# Fitting a nanobody to the surface of a Rieske protein

The surface this nanobody covers, on a Rieske (2Fe-2S) protein from the Rhizobium/Agrobacterium group, consists of short stretches of strand bordered by loops rich in acidic residues. All structures and outcomes here are model predictions, and none has been measured.

Target sequence: MTSPLDVFVPHYTIYLNDFNNIEINAKDGRKTLAEYLVCSEDEIADGGRKVVACGEREIGIFRVKGALHAWHNMCPHRQGPICQGRIYPEVVEPVDDKGEVRTLQYNEENMHVACPWHGWEFNLETGRNAGPAKYRLHRAELAIREGQIYVVL

Starting nanobody: QVQLQESGGGLVQAGGSLRLSCAASGTIPSGYYTGWYRQAPGKERELVASIYSSGGTYYADSVKGRFTISRDNAKNTVYLQMNSLKPEDTAVYYCAVRRIIVSSGRRPTDYWGQGTQVTVSS

The predicted pose of the binder on its target:
Amino acid sequence: MTSPLDVFVPHYTIYLNDFNNIEINAKDGRKTLAEYLVCSEDEIADGGRKVVACGEREIGIFRVKGALHAWHNMCPHRQGPICQGRIYPEVVEPVDDKGEVRTLQYNEENMHVACPWHGWEFNLETGRNAGPAKYRLHRAELAIREGQIYVVL
Amino acid sequence: QVQLQESGGGLVQAGGSLRLSCAASGTIPSGYYTGWYRQAPGKERELVASIYSSGGTYYADSVKGRFTISRDNAKNTVYLQMNSLKPEDTAVYYCAVRRIIVSSGRRPTDYWGQGTQVTVSS
């Protein structure tokens, strides 16, 4: 059990975890947003990712077309670790006027991540499943402070 | 409020160079990056290069080694030096100031310039 540091900010208790991250909780019992330090804003390369632990949750942070998108590491299919999946361009199967599939094509504008458990693919910018449209990844919120990325839960 | 003015486009022969400028009016907010995008006819707009407040940069593979993005903070201006130009670089080039983070809900306003034409003749 990690004890809170005795740093008094009105209505908040501040915790430092083993990785020197700061968690802030309101003393009146209301859950407030906690911020978890990740890395500098330019550390994640385009097409790259970083997966971090934030309390009981894991968050994958991906750089796509210059912007940062963060997703909870839980596939909506069977809760697999989606953020550990391989990244692929969207596969397009053009169909001719006879209904036959032609040579496979790739749409590199739409990058997907595939869940390692059952191969379900999700668009990294929208979180939408490539198959059943009702399934989406759960977006995590980020903040930038003095050039550093924080996950906000 | 940020307004962006692009300049430096034009016609150039293959192998030549151009320097694009993006002058910003007003203060660029924390948590934004400046990027150069391009759009050729019939194609989607693509990120060419970006520069972050930390000074970090990114380049599309198609331009690495030929293009250099830089910033002059005193002039509040971002430059794209384009060397060894190829006909494939022909496009309208846009400067943009965009949020680094994509959040849930409505997107915050991005800031875009009007675009400047770059034409590379063979």

Numbering is sequential along each chain, with no antibody scheme. Initially, CDR1 touches target G66, CDR2 meets target E41, D42, D46 and R63, and CDR3 lies along the strands carrying target L68 and I144. Every replacement is made in the binder, and each round is compared with the incumbent, the best design so far.

## Round 1: T34->M/R99->E/T109->Y

Binder T34 in CDR1 and T109 in CDR3 make no persistent contact, while R99 grazes target A67. For this variant, predicted affinity declines, and the starting design stays. The model cannot place it reliably. Reversing a charge near an acidic surface could be responsible, but so could either threonine replacement.

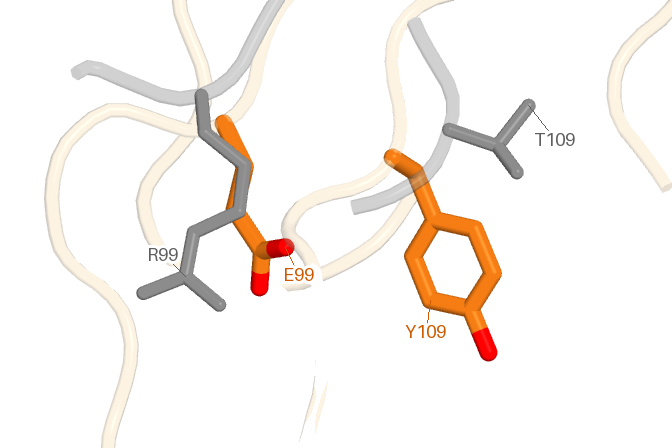
R99->E and T109->Y on the earlier pose, with old side chains gray, new ones orange and no target residue (blue in close-ups) near enough to draw. Each close-up shows one of several predicted models, with close polar atoms joined by dashes; the discussion ignores those that don't recur across predictions.

## Round 2: Y52->L

In CDR2, Y52 packs against target R63 and hydrogen-bonds to both that residue and the backbone of target G66. Y52->L is predicted to be strongly favorable for binding, and it becomes the incumbent.

Leucine keeps the packing and gives up both hydrogen bonds. The pose shifts: the binder's G31 backbone bonds to target E41, Y58 settles on target K65, and S53 loses its backbone bond to E41. Binder E44 leaves the like-charged target E109, although binder D61 approaches target E108. The smaller side chain probably permits a better overall seating, worth more than the bonds it costs.

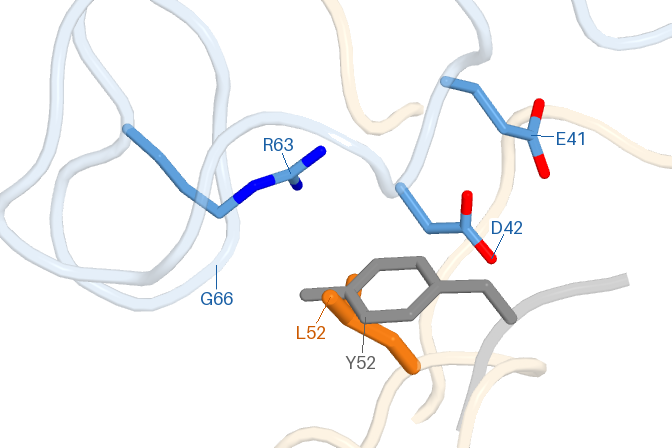
Y52->L beside target E41, D42, R63 and G66.

## Round 3: I101->L

I101 in CDR3 rests on target L142, A143 and I144. In silico, I101->L looks like a large downgrade and is not kept. No dependable pose emerges. Moving the side chain's branch point may spoil the fit in this background, though the contacts do not show how.

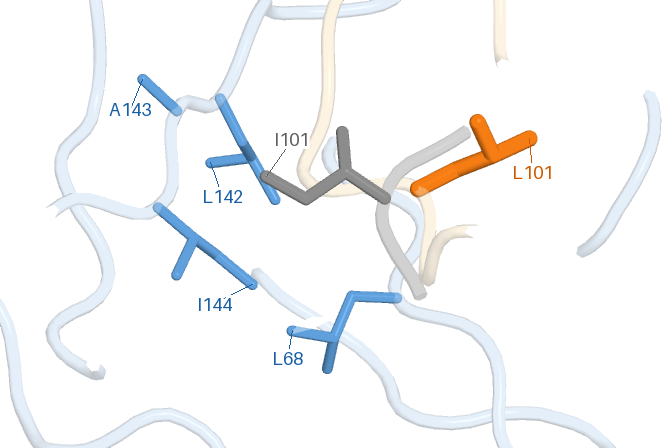
I101->L on the earlier pose, with target L68, L142, A143 and I144.

## Round 4: S53->K/Y58->W/I101->L

In CDR2, S53 now only brushes target E41 and Y58 lies on target K65, while I101 still covers target L142 to I144. With these replacements installed, the nanobody is predicted to be a superior binder, and all three carry forward.

K53 bonds through its backbone to target D42, W58 spreads over target D46, K65 and E109, and L101 adds target L68. Binder S30 gains a hydrogen bond to target E41, and L52 and S54 make new contacts with target D42. Meanwhile, V102 and S104 lose backbone bonds to the target. A firmer hold by CDR1 and CDR2 may outweigh that loss, but no single replacement can take the credit. The leucine that failed alone is evidently acceptable in this company.

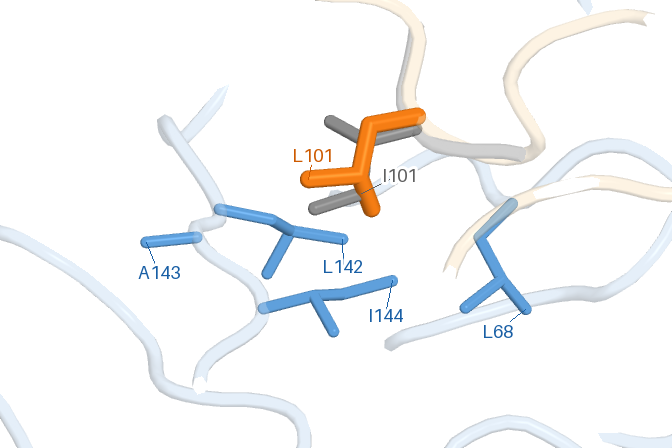
I101->L against target L68, L142, A143 and I144.

## Round 5: W58->F/Y59->N/I100->V

W58 covers target D46, K65 and E109, and its neighbor Y59 has no lasting contact. I100 in CDR3 packs on target E41, L68 and I144 and pairs its backbone with L68. Following these changes, the nanobody is expected to bind far less tightly, so the incumbent stands. Its placement becomes uncertain, plausibly because two packing side chains shrink at once.

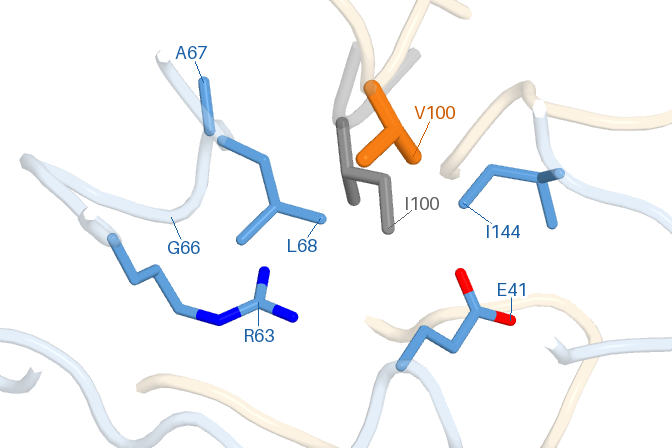
I100->V among target E41, R63, G66, A67, L68 and I144.

## Round 6: G31->P/S54->N/S104->H

G31 makes a backbone hydrogen bond to target E41, S54 bonds to and packs on target D42, and S104 just reaches target E141. Given these replacements, the model expects greatly diminished binding, and they are dropped. No convincing complex forms. Proline has no amide hydrogen to donate and asparagine may crowd target D42, but neither effect is isolated.

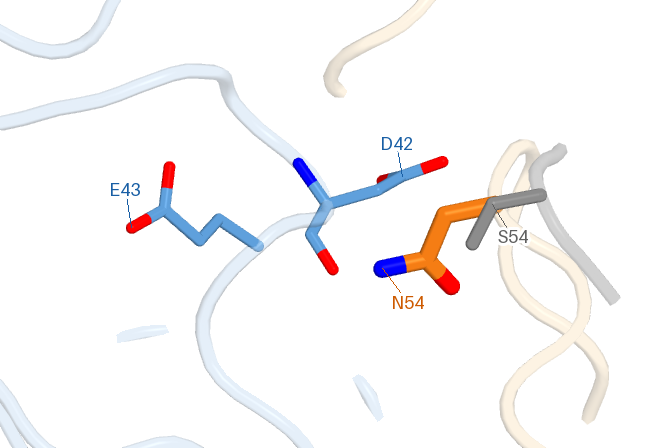
S54->N on the earlier pose, near target D42 and E43.

## Round 7: Y59->F/L101->I/S104->R

Y59 has no steady partner, L101 sits on target L68 and L142 to I144, and S104 skims target E141. For this variant, predicted affinity holds roughly steady, and the incumbent remains. F59 stays out of contact, I101 loses target L68, and R104 makes a backbone bond to target E141. Either aliphatic isomer seems workable at 101 here, though small gains and losses could be cancelling.

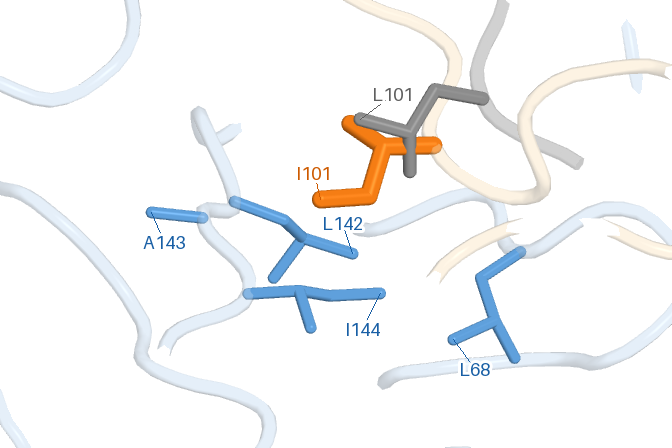
L101->I against target L68, L142, A143 and I144.

## Round 8: K53->N

K53 hydrogen-bonds to target D42 through its backbone. K53->N is predicted to be highly unfavorable for binding, and lysine stays. The variant has no reliable pose. Asparagine could in principle make the same backbone bond, so the loss may reflect lysine's positive charge beside target E41 and D42, or a change in loop shape.

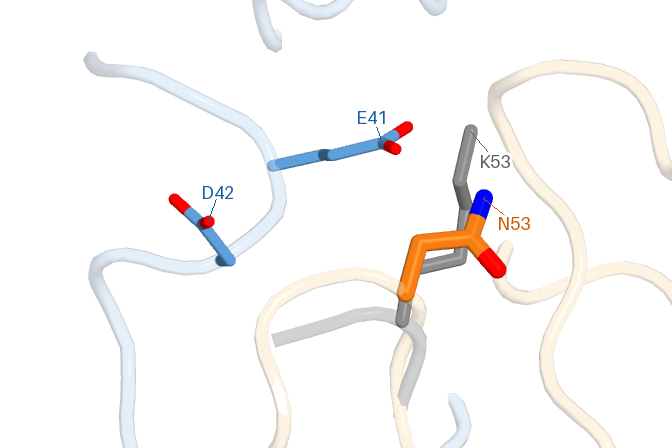
K53->N near target E41 and D42.

## Round 9: W58->Q/L101->F/S103->R

W58 lies across target D46, K65 and E109, L101 covers target L68 and L142 to I144, and S103 in CDR3 has no regular contact. Computationally, this combination looks like a major downgrade and is set aside. The model settles on no clear arrangement. Glutamine lacks the broad indole face, and phenylalanine may be too bulky against the strand, but their effects cannot be separated from that of R103.

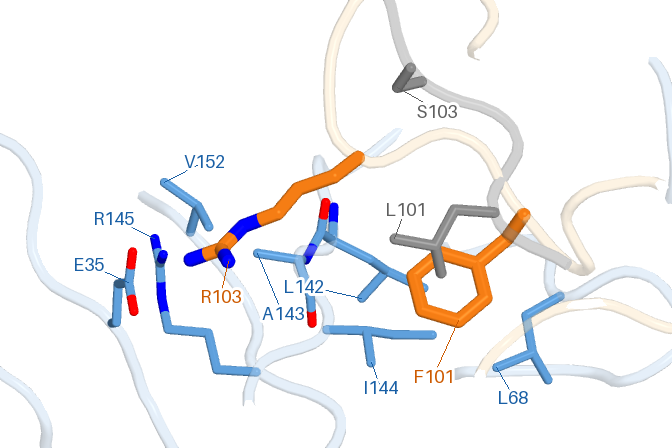
L101->F and S103->R on the earlier pose, with target residues including L68, L142, A143 and I144.

## Round 10: Y33->T/W58->R/I100->L

Y33 in CDR1 packs on target G66 and A67, W58 on target D46, K65 and E109, and I100 on target E41, L68 and I144. With these replacements installed, the nanobody is predicted to be a much inferior binder, leaving the incumbent in place. It cannot be docked with confidence. Removing two aromatic rings while reshaping a central aliphatic contact probably sacrifices too much packing.

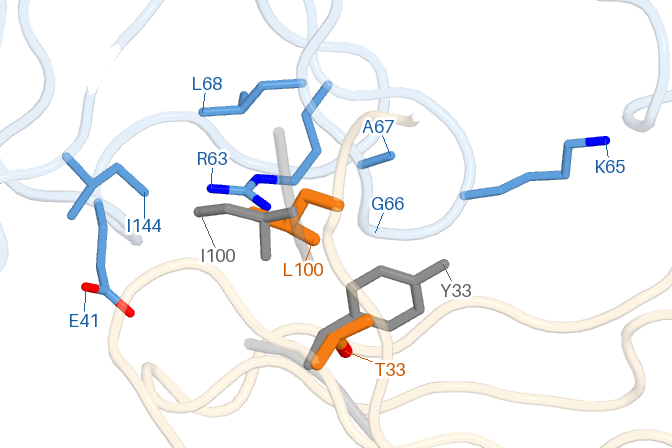
I100->L and Y33->T on the earlier pose, with target residues including E41, G66, A67, L68 and I144.

## Round 11: S103->T

S103 makes no sustained contact with the target. Following S103->T, the nanobody is expected to bind much less tightly, and serine is retained. The pose becomes unreliable, which the contacts do not explain.

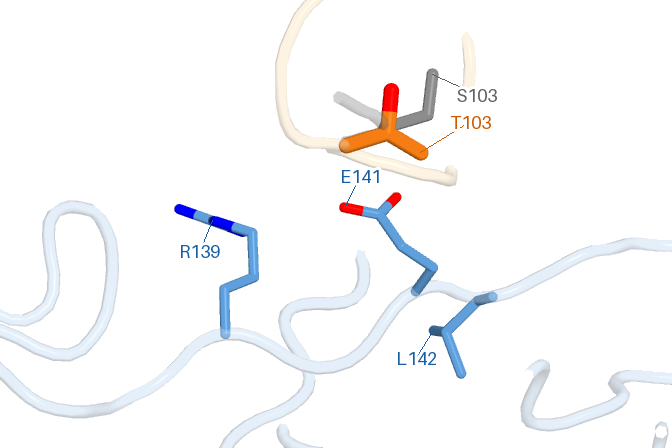
S103->T near target R139, E141 and L142.

## Round 12: L52->Y/L101->I/R106->E

L52 packs on target D42 and R63, L101 lies on target L68 and L142 to I144, and R106 in CDR3 has no stable partner. Given this trio, the model expects sharply diminished binding, and the incumbent holds.

Y52 touches target R63 and G66, while I101 loses target L68. Binder V102 and S104 regain bonds to the target, but Y33 loses its packing and S54 loses a hydrogen bond to target D42. This partly reverses the trade of round 4, although the charge reversal at 106 could also account for the decline.

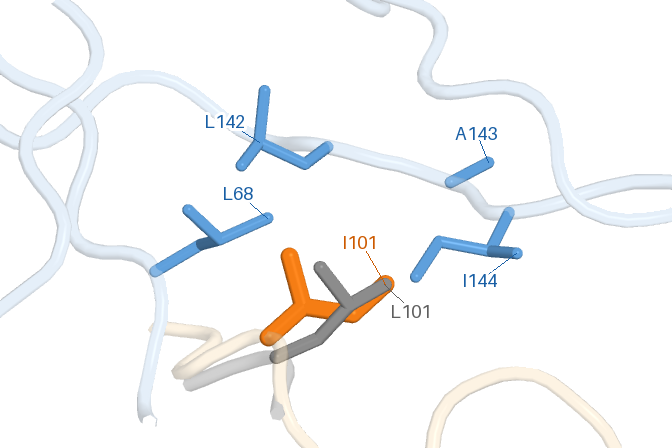
L101->I beside target L68, L142, A143 and I144.

## Round 13: R106->E

R106, which has no steady target contact, is now replaced alone. For this variant, predicted affinity declines steeply, so arginine stays. E106 makes no contact either, but binder I100 loses its packing on target E41. Longer-range repulsion or an altered CDR3 shape might be the cause. This replacement may be enough to explain round 12.

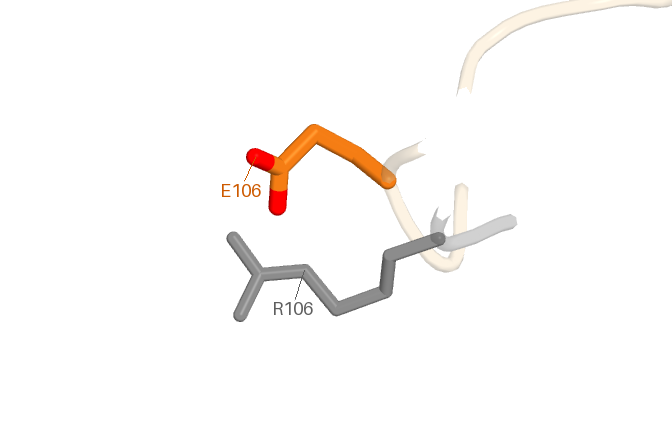
R106->E, with no target residue near enough to draw.

## Round 14: S30->A

S30 in CDR1 hydrogen-bonds to target E41. S30->A is predicted to be very unfavorable for binding and is discarded. No trustworthy pose remains. Since alanine differs only by the missing hydroxyl, that group probably helps anchor CDR1 to the acidic loop.

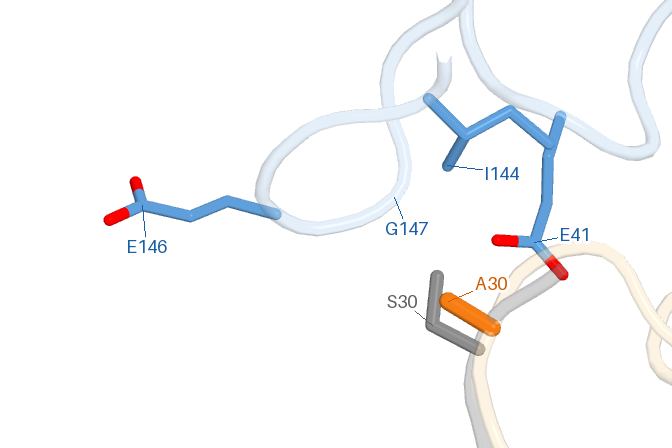
S30->A on the earlier pose, near target E41, I144, E146 and G147.

## Round 15: Y33->I/L52->Y/W58->Y

Y33 rests on target G66 and A67, L52 on target D42 and R63, and W58 on target D46, K65 and E109. In silico, the combination looks like a severe downgrade, and the incumbent is unchanged. The binding geometry is unresolved. Restoring tyrosine at 52 may undo the benefit of round 2, but the other two replacements also reduce packing surface.

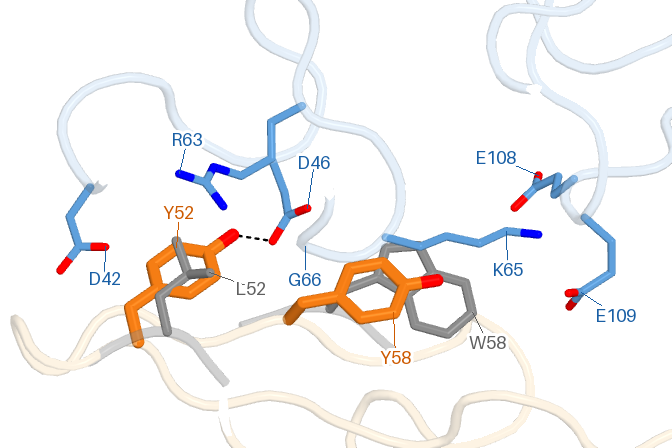
L52->Y and W58->Y with target residues including D42, D46, R63, K65 and E109.

## Round 16: R98->L/S103->T/R107->E

None of these three CDR3 residues has a persistent target contact. With the replacements installed, the nanobody is predicted to be a superior binder, and it becomes the incumbent.

The new side chains also stay clear of the target. Y33 gains a hydrogen bond to the backbone of target K65 and loses its packing on target A67, while framework L47 leaves target K65. These changes hardly explain the gain, which may come indirectly through CDR3 conformation. T103 is tolerated here despite failing alone, and removing two arginines shows that more positive charge is not a general rule.

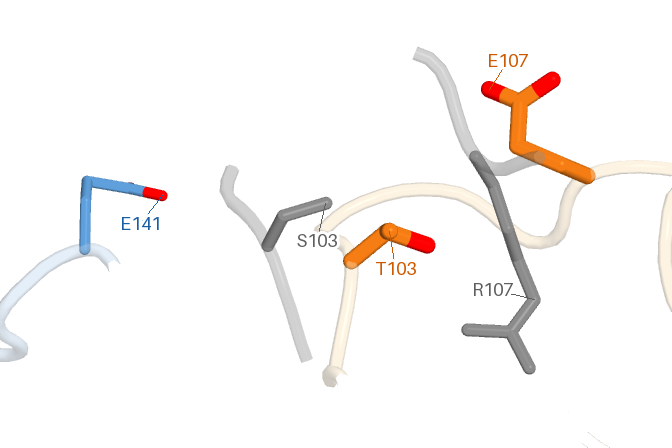
S103->T and R107->E with target E141.

## What this target wants from a binder

The best design is that of round 16, predicted to bind far better than the start. It carries Y52->L/S53->K/Y58->W/R98->L/I101->L/S103->T/R107->E.

Final nanobody: QVQLQESGGGLVQAGGSLRLSCAASGTIPSGYYTGWYRQAPGKERELVASILKSGGTWYADSVKGRFTISRDNAKNTVYLQMNSLKPEDTAVYYCAVLRILVTSGREPTDYWGQGTQVTVSS

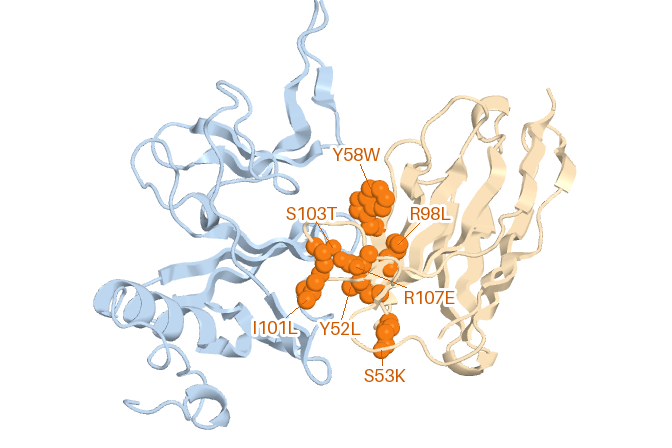
The final complex, with the target pale blue, the binder pale orange and side chains that differ from the start shown as orange spheres.

The predictions favor hydrogen-bond donors facing target E41 and D42, supplied by the binder's S30 and S54 hydroxyls and its backbone at G31, K53 and S54. They prefer lysine to asparagine at 53, and leucine to tyrosine at 52, against target R63. The favored design also lays Y33 on target G66 and W58 across target D46 and K65, though neither aromatic is tested alone. At the edge, framework K64 forms a salt bridge with target E108, next to the like-charged binder D61.

Along the target's strands, the predictions favor aliphatic side chains: I100 on target L68 and I144, leucine or isoleucine at 101 on target L142 to I144 depending on the background, and V102 on target H69. They argue against removing the hydroxyl at 30, placing glutamate at 106, or disturbing several packing residues together. They also caution against assuming that a conservative or noncontacting replacement is harmless, since the same change at 101 or 103 fares differently in different company.